User: An arginine sits in a loop of this site on a STAS/SEC14 domain-containing protein from Streptosporangiales. What suits a nanobody facing it?

Target: MGNVVDLGRWPLVTASQNGRLTVEEANRLNSGMLEVLARARAENRRFAVVVDQRERQAPEKGALEIIHTFWSEREAEIADWCVGYVSVVATPSLADLVENPGPGGLTVLGTVDYDAAVLWAADRLAVTEPA

Starting nanobody: EVQLVESGGGLVQPGGSLTLSCAASGFDISEFALAWYRQAPGKKRELVAGINDFFFKKYADSVKGRFTISRDNAKNSVYLQMNSLRAEDTAVYYCAAFLSVSGEDDEPEDYWGQGTLVTVSS

Modelled complex:
């Protein structure tokens, strides 16, 4: 099981980081986020992201740098379109490290509870949805 | 041998600055979330600042705006820049690394340094 971005619940974007993140997968995740941003612009629709990181393993060398570089180049745009980004992590200690604001002023949450993350993301969409 | 070694502690006057460094050896910090904790005499150990292996940071309310955590994975090190120091910042500061990837049985959950003393006194 790899690392995937799923738009099946749009505008709730779900992603998983399961197992070892490779350089190829990092590039695919970045391409997935570009598609998310393009869809948001085309529909004039903000989105929320839930990322399940509970089963991630040590990444391939260079893979995280690819993700970090992509985010550093686009953090302001991501924060403009993304109303909430929640990381679902394996332990409370890791969850406690996710604190607002995120990159570019992004509203973020860390939690160990996937169902709570989905509810939080849905609430962010409802509260910030334009009329 | 796995080690976290803090340095940069010392005596400083109120309003002064210090930079704490923590060098890791025997493991790659890129797989870890990193944090600074402190413990004053007679008090519980408390989180000062944390940084995960992606881009999230956290600060205790008492240090926000004054302290900055950073990591340099190429140097296998984490830092704490402490500005505008106050008497209540006096404590032993500990570097910690928490495994940020999945692993229950054979992987350690955390590593801790020995601590470095920071004394803020006129």
């Amino acid at each position: 099981m790899g690392n995937v971005v799923d738009l099946g619940r749009w505008p709730l974007v779900t992603a998983s980081q399961n197992g070892r993140l490779t350089v190829e997968e990092a590039n695919r995740l970045n391409s997935g986020m570009l598609e998310v941003l393009a869809r948001a612009r085309a529909e004039n629709r903000r989105f929320a992201v839930v990322v399940d990181q509970r089963e991630r393993q040590a990444p391939e060398k260079g893979a995280l740098e690819i993700i970090h570089t992509f985010w550093s180049e686009r953090e302001a745009e991501i924060a403009d379109w993304c109303v909430g980004y929640v990381s679902v992590v394996a332990t409370p200690s890791l969850a406690d490290l996710v604190e607002n604001p995120g990159p570019g002023g992004l509203t973020v949450l860390g939690t160990v509870d996937y169902d709570a993350a989905v509810l939080w993301a849905a609430d962010r969409l409802a509260v910030t949805e334009p009329a | 041998e796995v080690q976290l070694v803090e340095s940069g502690g010392g005596l400083v006057q109120p309003g002064g600055s210090l930079t704490l460094s923590c060098a890791a050896s025997g493991f790659d910090i890129s797989e870890f979330a990193l944090a600074w904790y402190r413990q004053a005499p007679g008090k519980k150990r408390e989180l000062v600042a944390g940084i995960n292996d992606f881009f999230f940071k956290k600060y205790a309310d008492s240090v926000k705006g004054r302290f900055t955590i950073s990591r340099d994975n190429a140097k296998n090190s984490v830092y704490l820049q402490m500005n505008s120091l106050r008497a209540e910042d006096t404590a032993v500061y500990y570097c910690a690394a928490f495994l940020s990837v999945s692993g229950e049985d054979d992987e350690p959950e955390d590593y801790w340094g020995q601590g470095t003393l920071v004394t803020v006194s006129s």

Model: That is target Arg56, which starts out in a salt bridge with binder Asp53. All structures and outcomes here are computed, with no affinity measured. Numbering is sequential along each chain, not by an antibody scheme. Every mutation is in the binder, and each mutant is built on and compared with the running best.

User: What does p.Lys57Met do?

Model: Binder Lys57, in CDR2, only grazes target Leu97 and Glu99. The mutant comes out behind in the prediction. It has no reliably modelled pose, and lysine's sparse contacts do not explain why.

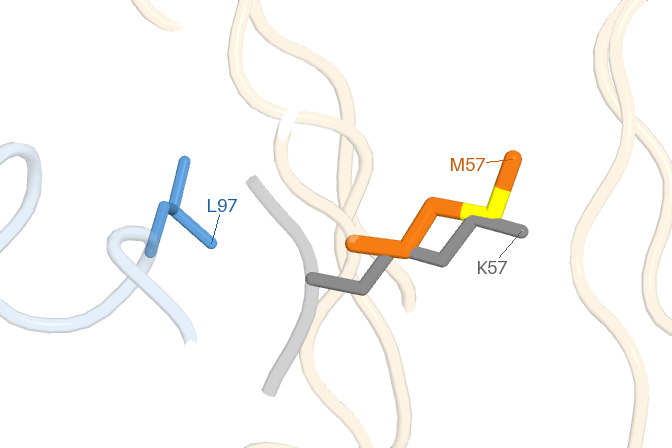
The p.Lys57Met site beside target Leu97, with the old side chain gray, the new one orange and the target blue. In every panel, a dashed line is a polar contact in that particular model; some don't hold up in repeat predictions, and the text doesn't count them.

User: And p.Ser100Tyr?

Model: Binder Ser100, in CDR3, rests against target Leu94. The mutation is predicted to be deleterious. The nanobody cannot be placed with confidence, perhaps because an aromatic ring needs more room than serine's position offers.

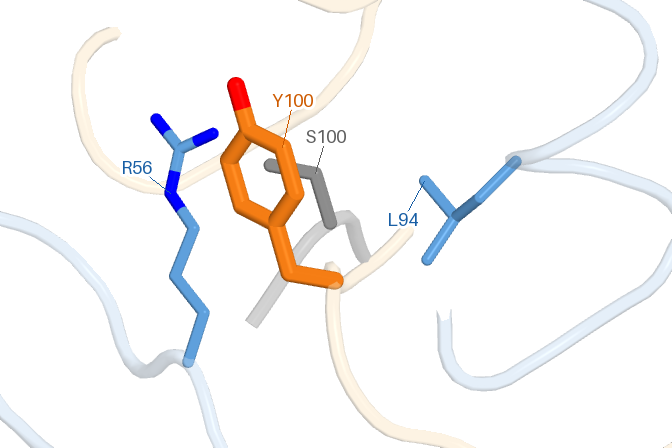
Mutation p.Ser100Tyr with target Arg56 and Leu94.

User: What about p.Phe56Leu?

Model: Binder Phe56, in CDR2, lies against target Tyr85, Val98 and Val108. The swap is predicted to be neutral, and phenylalanine stays. Leucine meets target Pro103 instead, while neighbouring binder Phe55 leaves target Trp71 and Pro103. New contacts, including binder Leu47 against target Leu97, may compensate.

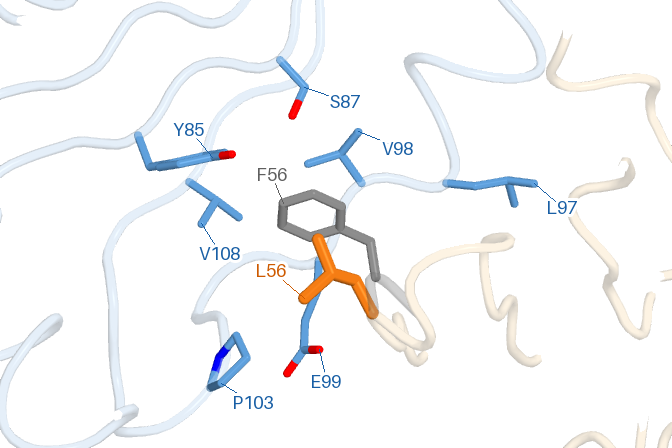
Mutation p.Phe56Leu among target Tyr85, Val98, Pro103 and Val108.

User: How does p.Glu31Thr fare?

Model: Binder Glu31, in CDR1, touches target Ala58. The modelled interface improves greatly, making this the running best. Threonine sits against target Pro59, binder Lys58 gains a salt bridge to target Asp96, and the backbone of binder Asp53 hydrogen-bonds to target His68. A short, uncharged side chain probably suits this nonpolar stretch of loop better than a carboxylate, which is costly to shield from water.

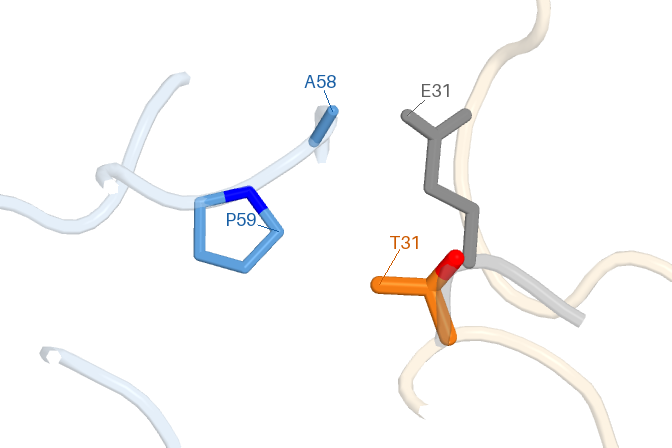
Mutation p.Glu31Thr beside target Ala58 and Pro59.

User: What happens with p.Lys58Arg?

Model: Binder Lys58, in CDR2, engages target Asp96 through both that salt bridge and a hydrogen bond to its backbone, and lies along target Leu97 and Glu99. Arginine comes out behind in the prediction. It keeps the hydrogen bond, but its salt bridge goes to target Glu99. Since the charge is unchanged, lysine's shape and pairing with Asp96 seem to matter.

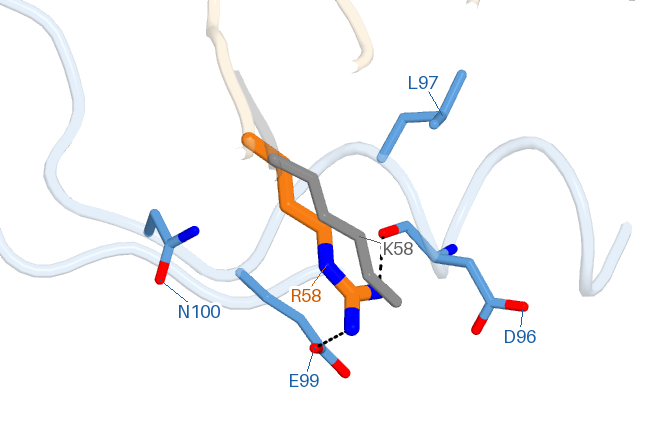
Mutation p.Lys58Arg with target Asp96, Leu97 and Glu99.

User: And p.Phe56Val?

Model: Binder Phe56 now contacts target Tyr85, Val98, Pro103 and Val108. The modelled interface deteriorates sharply. Valine merely brushes Pro103, and the salt bridges to target Asp96 and Glu99 disappear. Given that leucine is tolerated in the starting design, valine is probably too short for this hydrophobic patch.

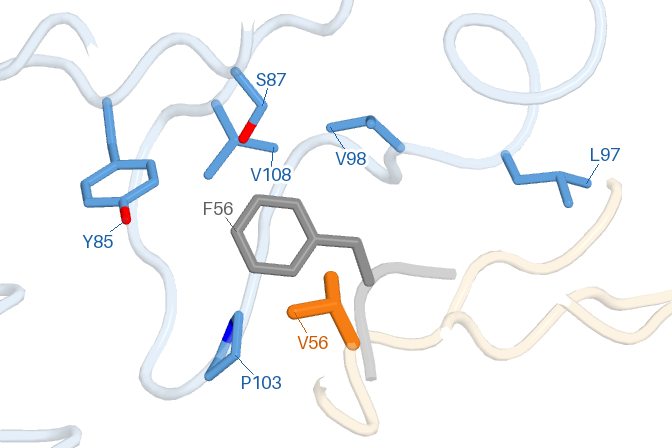
Mutation p.Phe56Val among target Tyr85, Val98, Pro103 and Val108.

User: What does p.Ser102Pro do?

Model: Binder Ser102, in CDR3, hydrogen-bonds to the backbone of target Arg56 through both its backbone and its hydroxyl. Proline is predicted to be deleterious. It only skims target Arg56 and Gln57, plausibly because it has neither an amide hydrogen nor a hydroxyl to offer.

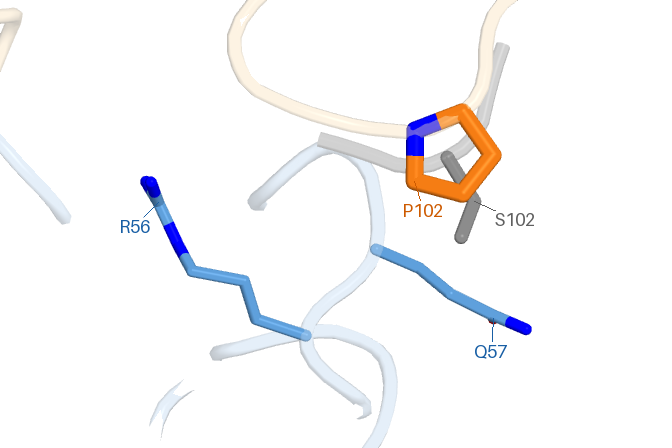
Mutation p.Ser102Pro next to target Arg56 and Gln57.

User: What about p.Phe54Tyr + p.Ser102Arg?

Model: Binder Phe54, in CDR2, nestles among target Gln17, Arg56, Leu64 and Ile67, while binder Ser102 holds the Arg56 backbone. The pair comes out ahead in the prediction, and both are carried forward. Tyrosine keeps most of the packing and adds hydrogen bonds to target Gln17 and Arg56. Arginine retains the bond between backbones and forms a salt bridge with target Glu55. Either set of polar contacts could help, but their contributions cannot be separated.

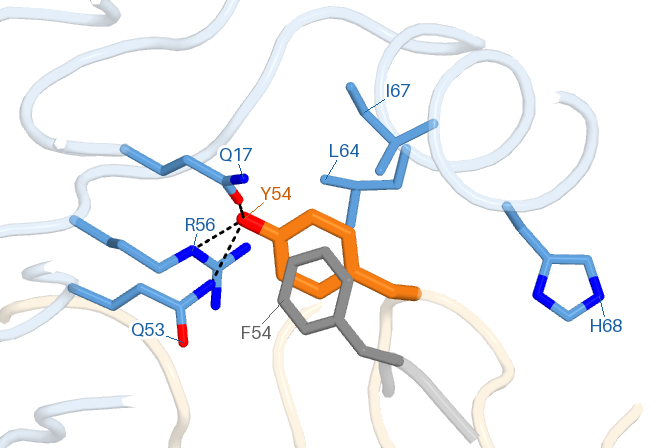
Mutation p.Phe54Tyr amid target Gln17, Gln53, Arg56, Leu64, Ile67 and His68.

User: How does p.Phe55Gly fare?

Model: Binder Phe55, in CDR2, leans on target His68. The mutation is predicted to be beneficial and joins the running best. Glycine hydrogen-bonds to His68 through its backbone, and binder Lys64, in the framework, regains a salt bridge with target Glu99. Removing the ring may let the loop turn more easily and settle against the target helix.

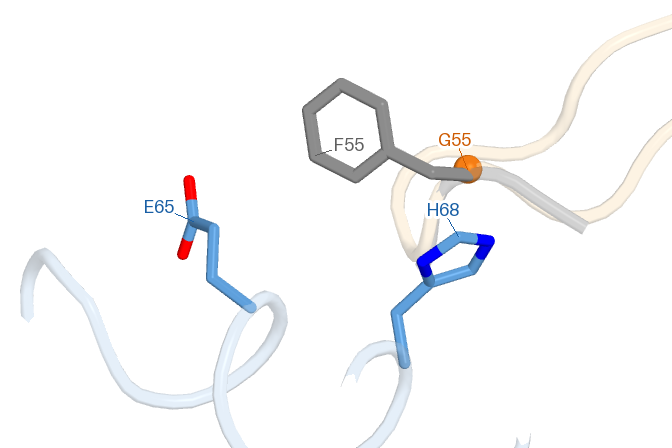
Mutation p.Phe55Gly near target Glu65 and His68.

User: And p.Gly55Tyr?

Model: Binder Gly55 has just that backbone bond to target His68. Tyrosine comes out far behind in the prediction. Packing against His68 replaces the bond, and binder Tyr54 loses a hydrogen bond it has to target Gln53 in the running best. Both aromatic residues trail glycine, suggesting that bulk here disturbs the loop's fit.

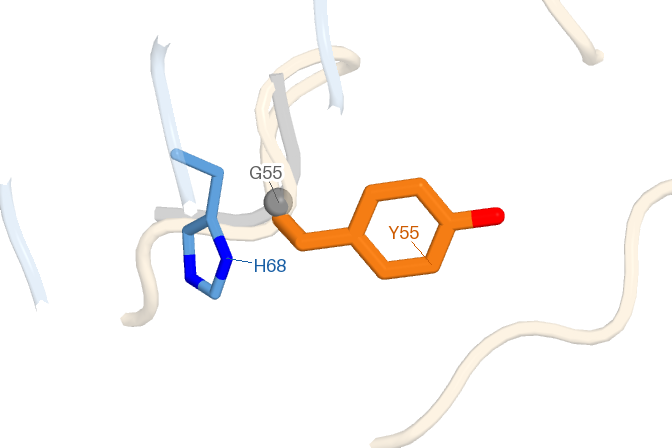
Mutation p.Gly55Tyr beside target His68.

User: What happens with p.Asp53Glu?

Model: Binder Asp53, in CDR2, pairs with target Arg56 and touches target Leu64. The modelled interface deteriorates greatly. Glutamate preserves the salt bridge but leaves Leu64, and binder Tyr54 loses its packing with target Gln17 and its bond to target Gln53. The extra methylene probably forces nearby residues to shift so that the charges can still meet.

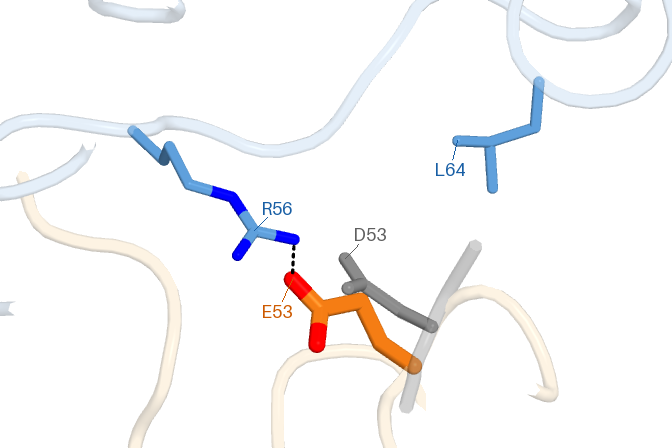
Mutation p.Asp53Glu with target Arg56 and Leu64.

User: What about p.Thr31Phe + p.Phe98Trp?

Model: Binder Thr31 now contacts target Ala58, and binder Phe98, in CDR3, rests on target Ser93. Together the mutations are predicted to be strongly deleterious. The new phenylalanine covers target Ala58 and Pro59, but tryptophan hardly meets Ser93, and binder Leu47 parts from target Leu97. Either larger side chain might displace the binder, so neither can be blamed alone.

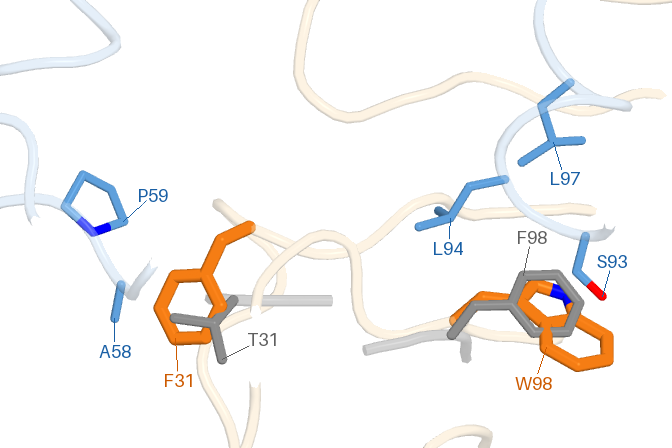
Mutations p.Thr31Phe + p.Phe98Trp with target Ala58, Pro59, Ser93, Leu94 and Leu97.

User: And p.Phe98Leu?

Model: Binder Phe98 again starts against target Ser93. This mutant falls far behind in the prediction. No dependable pose emerges, which that modest contact does not readily explain. The ring may also support the shape of the nanobody's own binding surface.

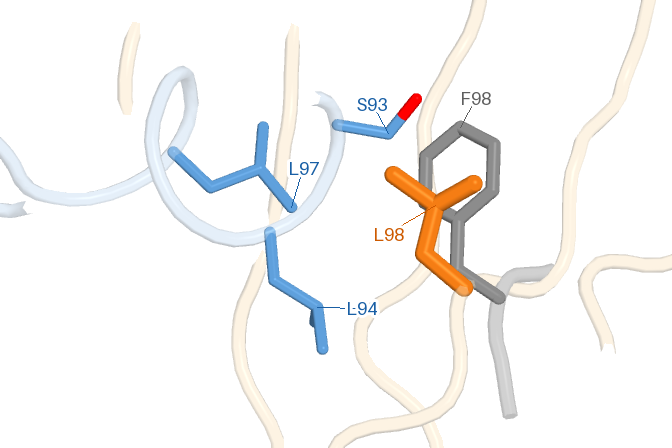
Mutation p.Phe98Leu near target Ser93, Leu94 and Leu97.

User: What does p.Tyr54His do?

Model: Binder Tyr54 hydrogen-bonds to target Gln17, Gln53 and Arg56, with its ring against target Leu64 and Ile67. Histidine is predicted to be highly deleterious. The binder's placement becomes uncertain, perhaps because the smaller, more polar ring cannot both cover the hydrophobic residues and reach the polar ones.

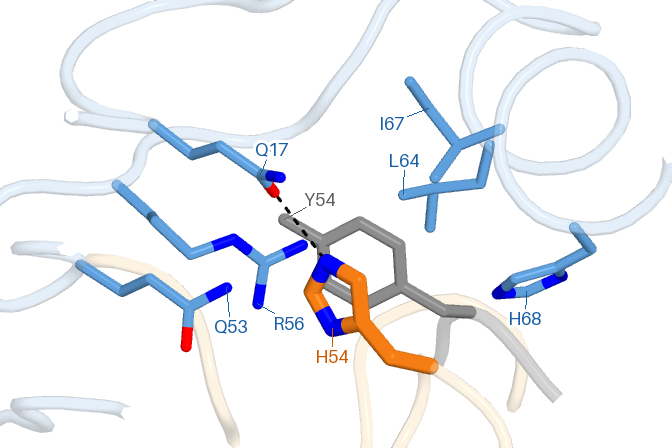
Mutation p.Tyr54His amid target Gln17, Gln53, Arg56, Leu64 and Ile67.

User: How does p.Leu99Asp fare?

Model: Binder Leu99, in CDR3, makes only glancing contact with target Leu94. The mutant comes out about level in the prediction, so leucine remains. Aspartate is similarly peripheral, which may explain the tolerance, although binder Ser100 loses a backbone hydrogen bond to target Arg56, and binder Arg102 its salt bridge to target Glu55.

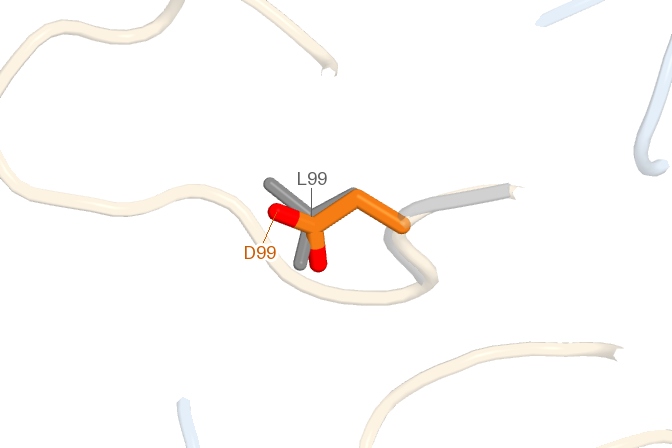
Mutation p.Leu99Asp, with no target residue near enough to draw.

User: What happens with p.Tyr59Lys + p.Val101Gln?

Model: Binder Tyr59, in CDR2, brushes target Glu99, while binder Val101, in CDR3, lies along target Arg56, Gln57 and Ala58. The modelled interface deteriorates severely. Lysine finds no stable partner, glutamine loses the Arg56 contact, and binder Tyr54 disengages from target Gln17. Losing valine's compact fit is a possible cause, but neither mutation is tested alone.

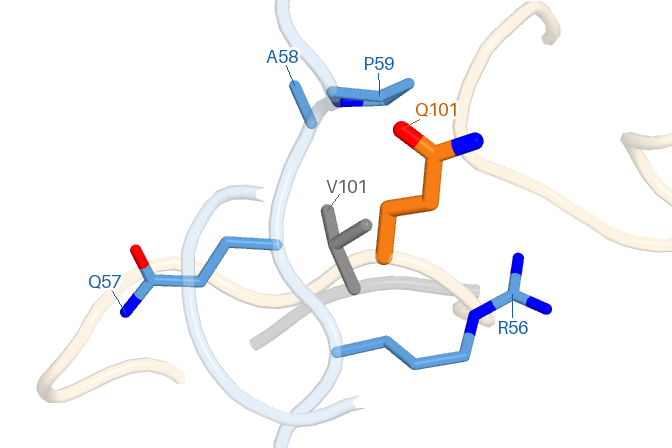
Mutation p.Val101Gln alongside target Arg56, Gln57, Ala58 and Pro59.

User: And p.Asp53Gln + p.Arg102Gln?

Model: Binder Asp53 forms a salt bridge with target Arg56 and touches target Leu64. Binder Arg102 pairs with target Glu55 and holds the Arg56 backbone. The double mutant comes out far behind in the prediction. It yields no trustworthy pose. Neutral glutamines cannot form either salt bridge, a plausible reason, though each mutation's share is unknown.

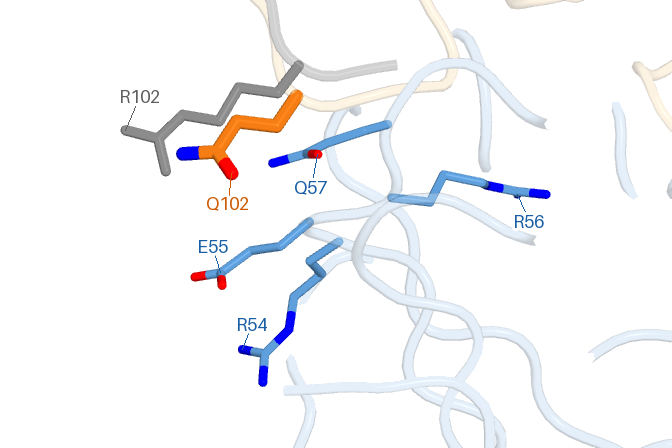
Mutation p.Arg102Gln beside target Arg54, Glu55, Arg56 and Gln57.

User: Which design ranks highest overall?

Model: The one carrying p.Glu31Thr + p.Phe54Tyr + p.Phe55Gly + p.Ser102Arg. It comes out far ahead of the start in the prediction, with a confidently modelled interface.

Its sequence: EVQLVESGGGLVQPGGSLTLSCAASGFDISTFALAWYRQAPGKKRELVAGINDYGFKKYADSVKGRFTISRDNAKNSVYLQMNSLRAEDTAVYYCAAFLSVRGEDDEPEDYWGQGTLVTVSS

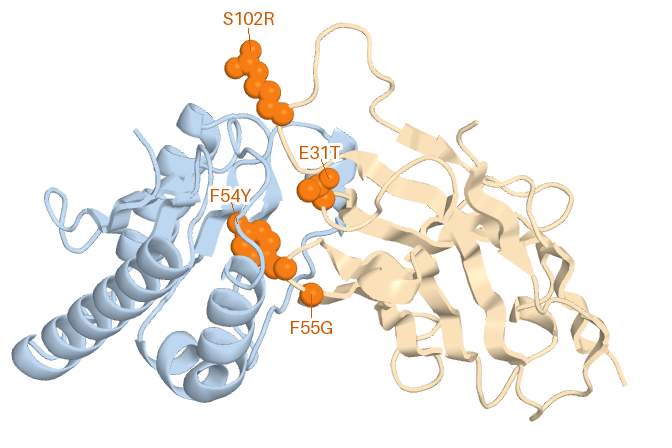
The whole complex, with the target pale blue, the binder pale orange and side chains that differ from the start as orange spheres.

User: So what does this target want from a binder?

Model: The predictions favor surrounding target Arg56 with CDR2 and CDR3. On the binder, that means a short acidic side chain at 53 for the salt bridge, and tyrosine at 54 to combine hydrophobic packing with hydrogen bonds. Binder Val101 lies along the same target loop, and position 102 should preserve the bond between backbones. Arginine there also reaches target Glu55, though its benefit is seen only together with binder Tyr54.

Around that core, the favored binder has a small, uncharged threonine at 31, glycine at 55, and a hydrophobic residue with enough reach at 56, either phenylalanine or leucine. It keeps Lys58 facing target Asp96 and Phe98 facing target Ser93, along with its own Lys57, for reasons the contacts leave open.

The predictions argue against aromatic bulk at binder positions 55 and 100, valine at 56 and proline at 102. Even conservative swaps call for care: glutamate at 53 and arginine at 58 each keep the charge and a salt bridge, yet the modelled interface deteriorates.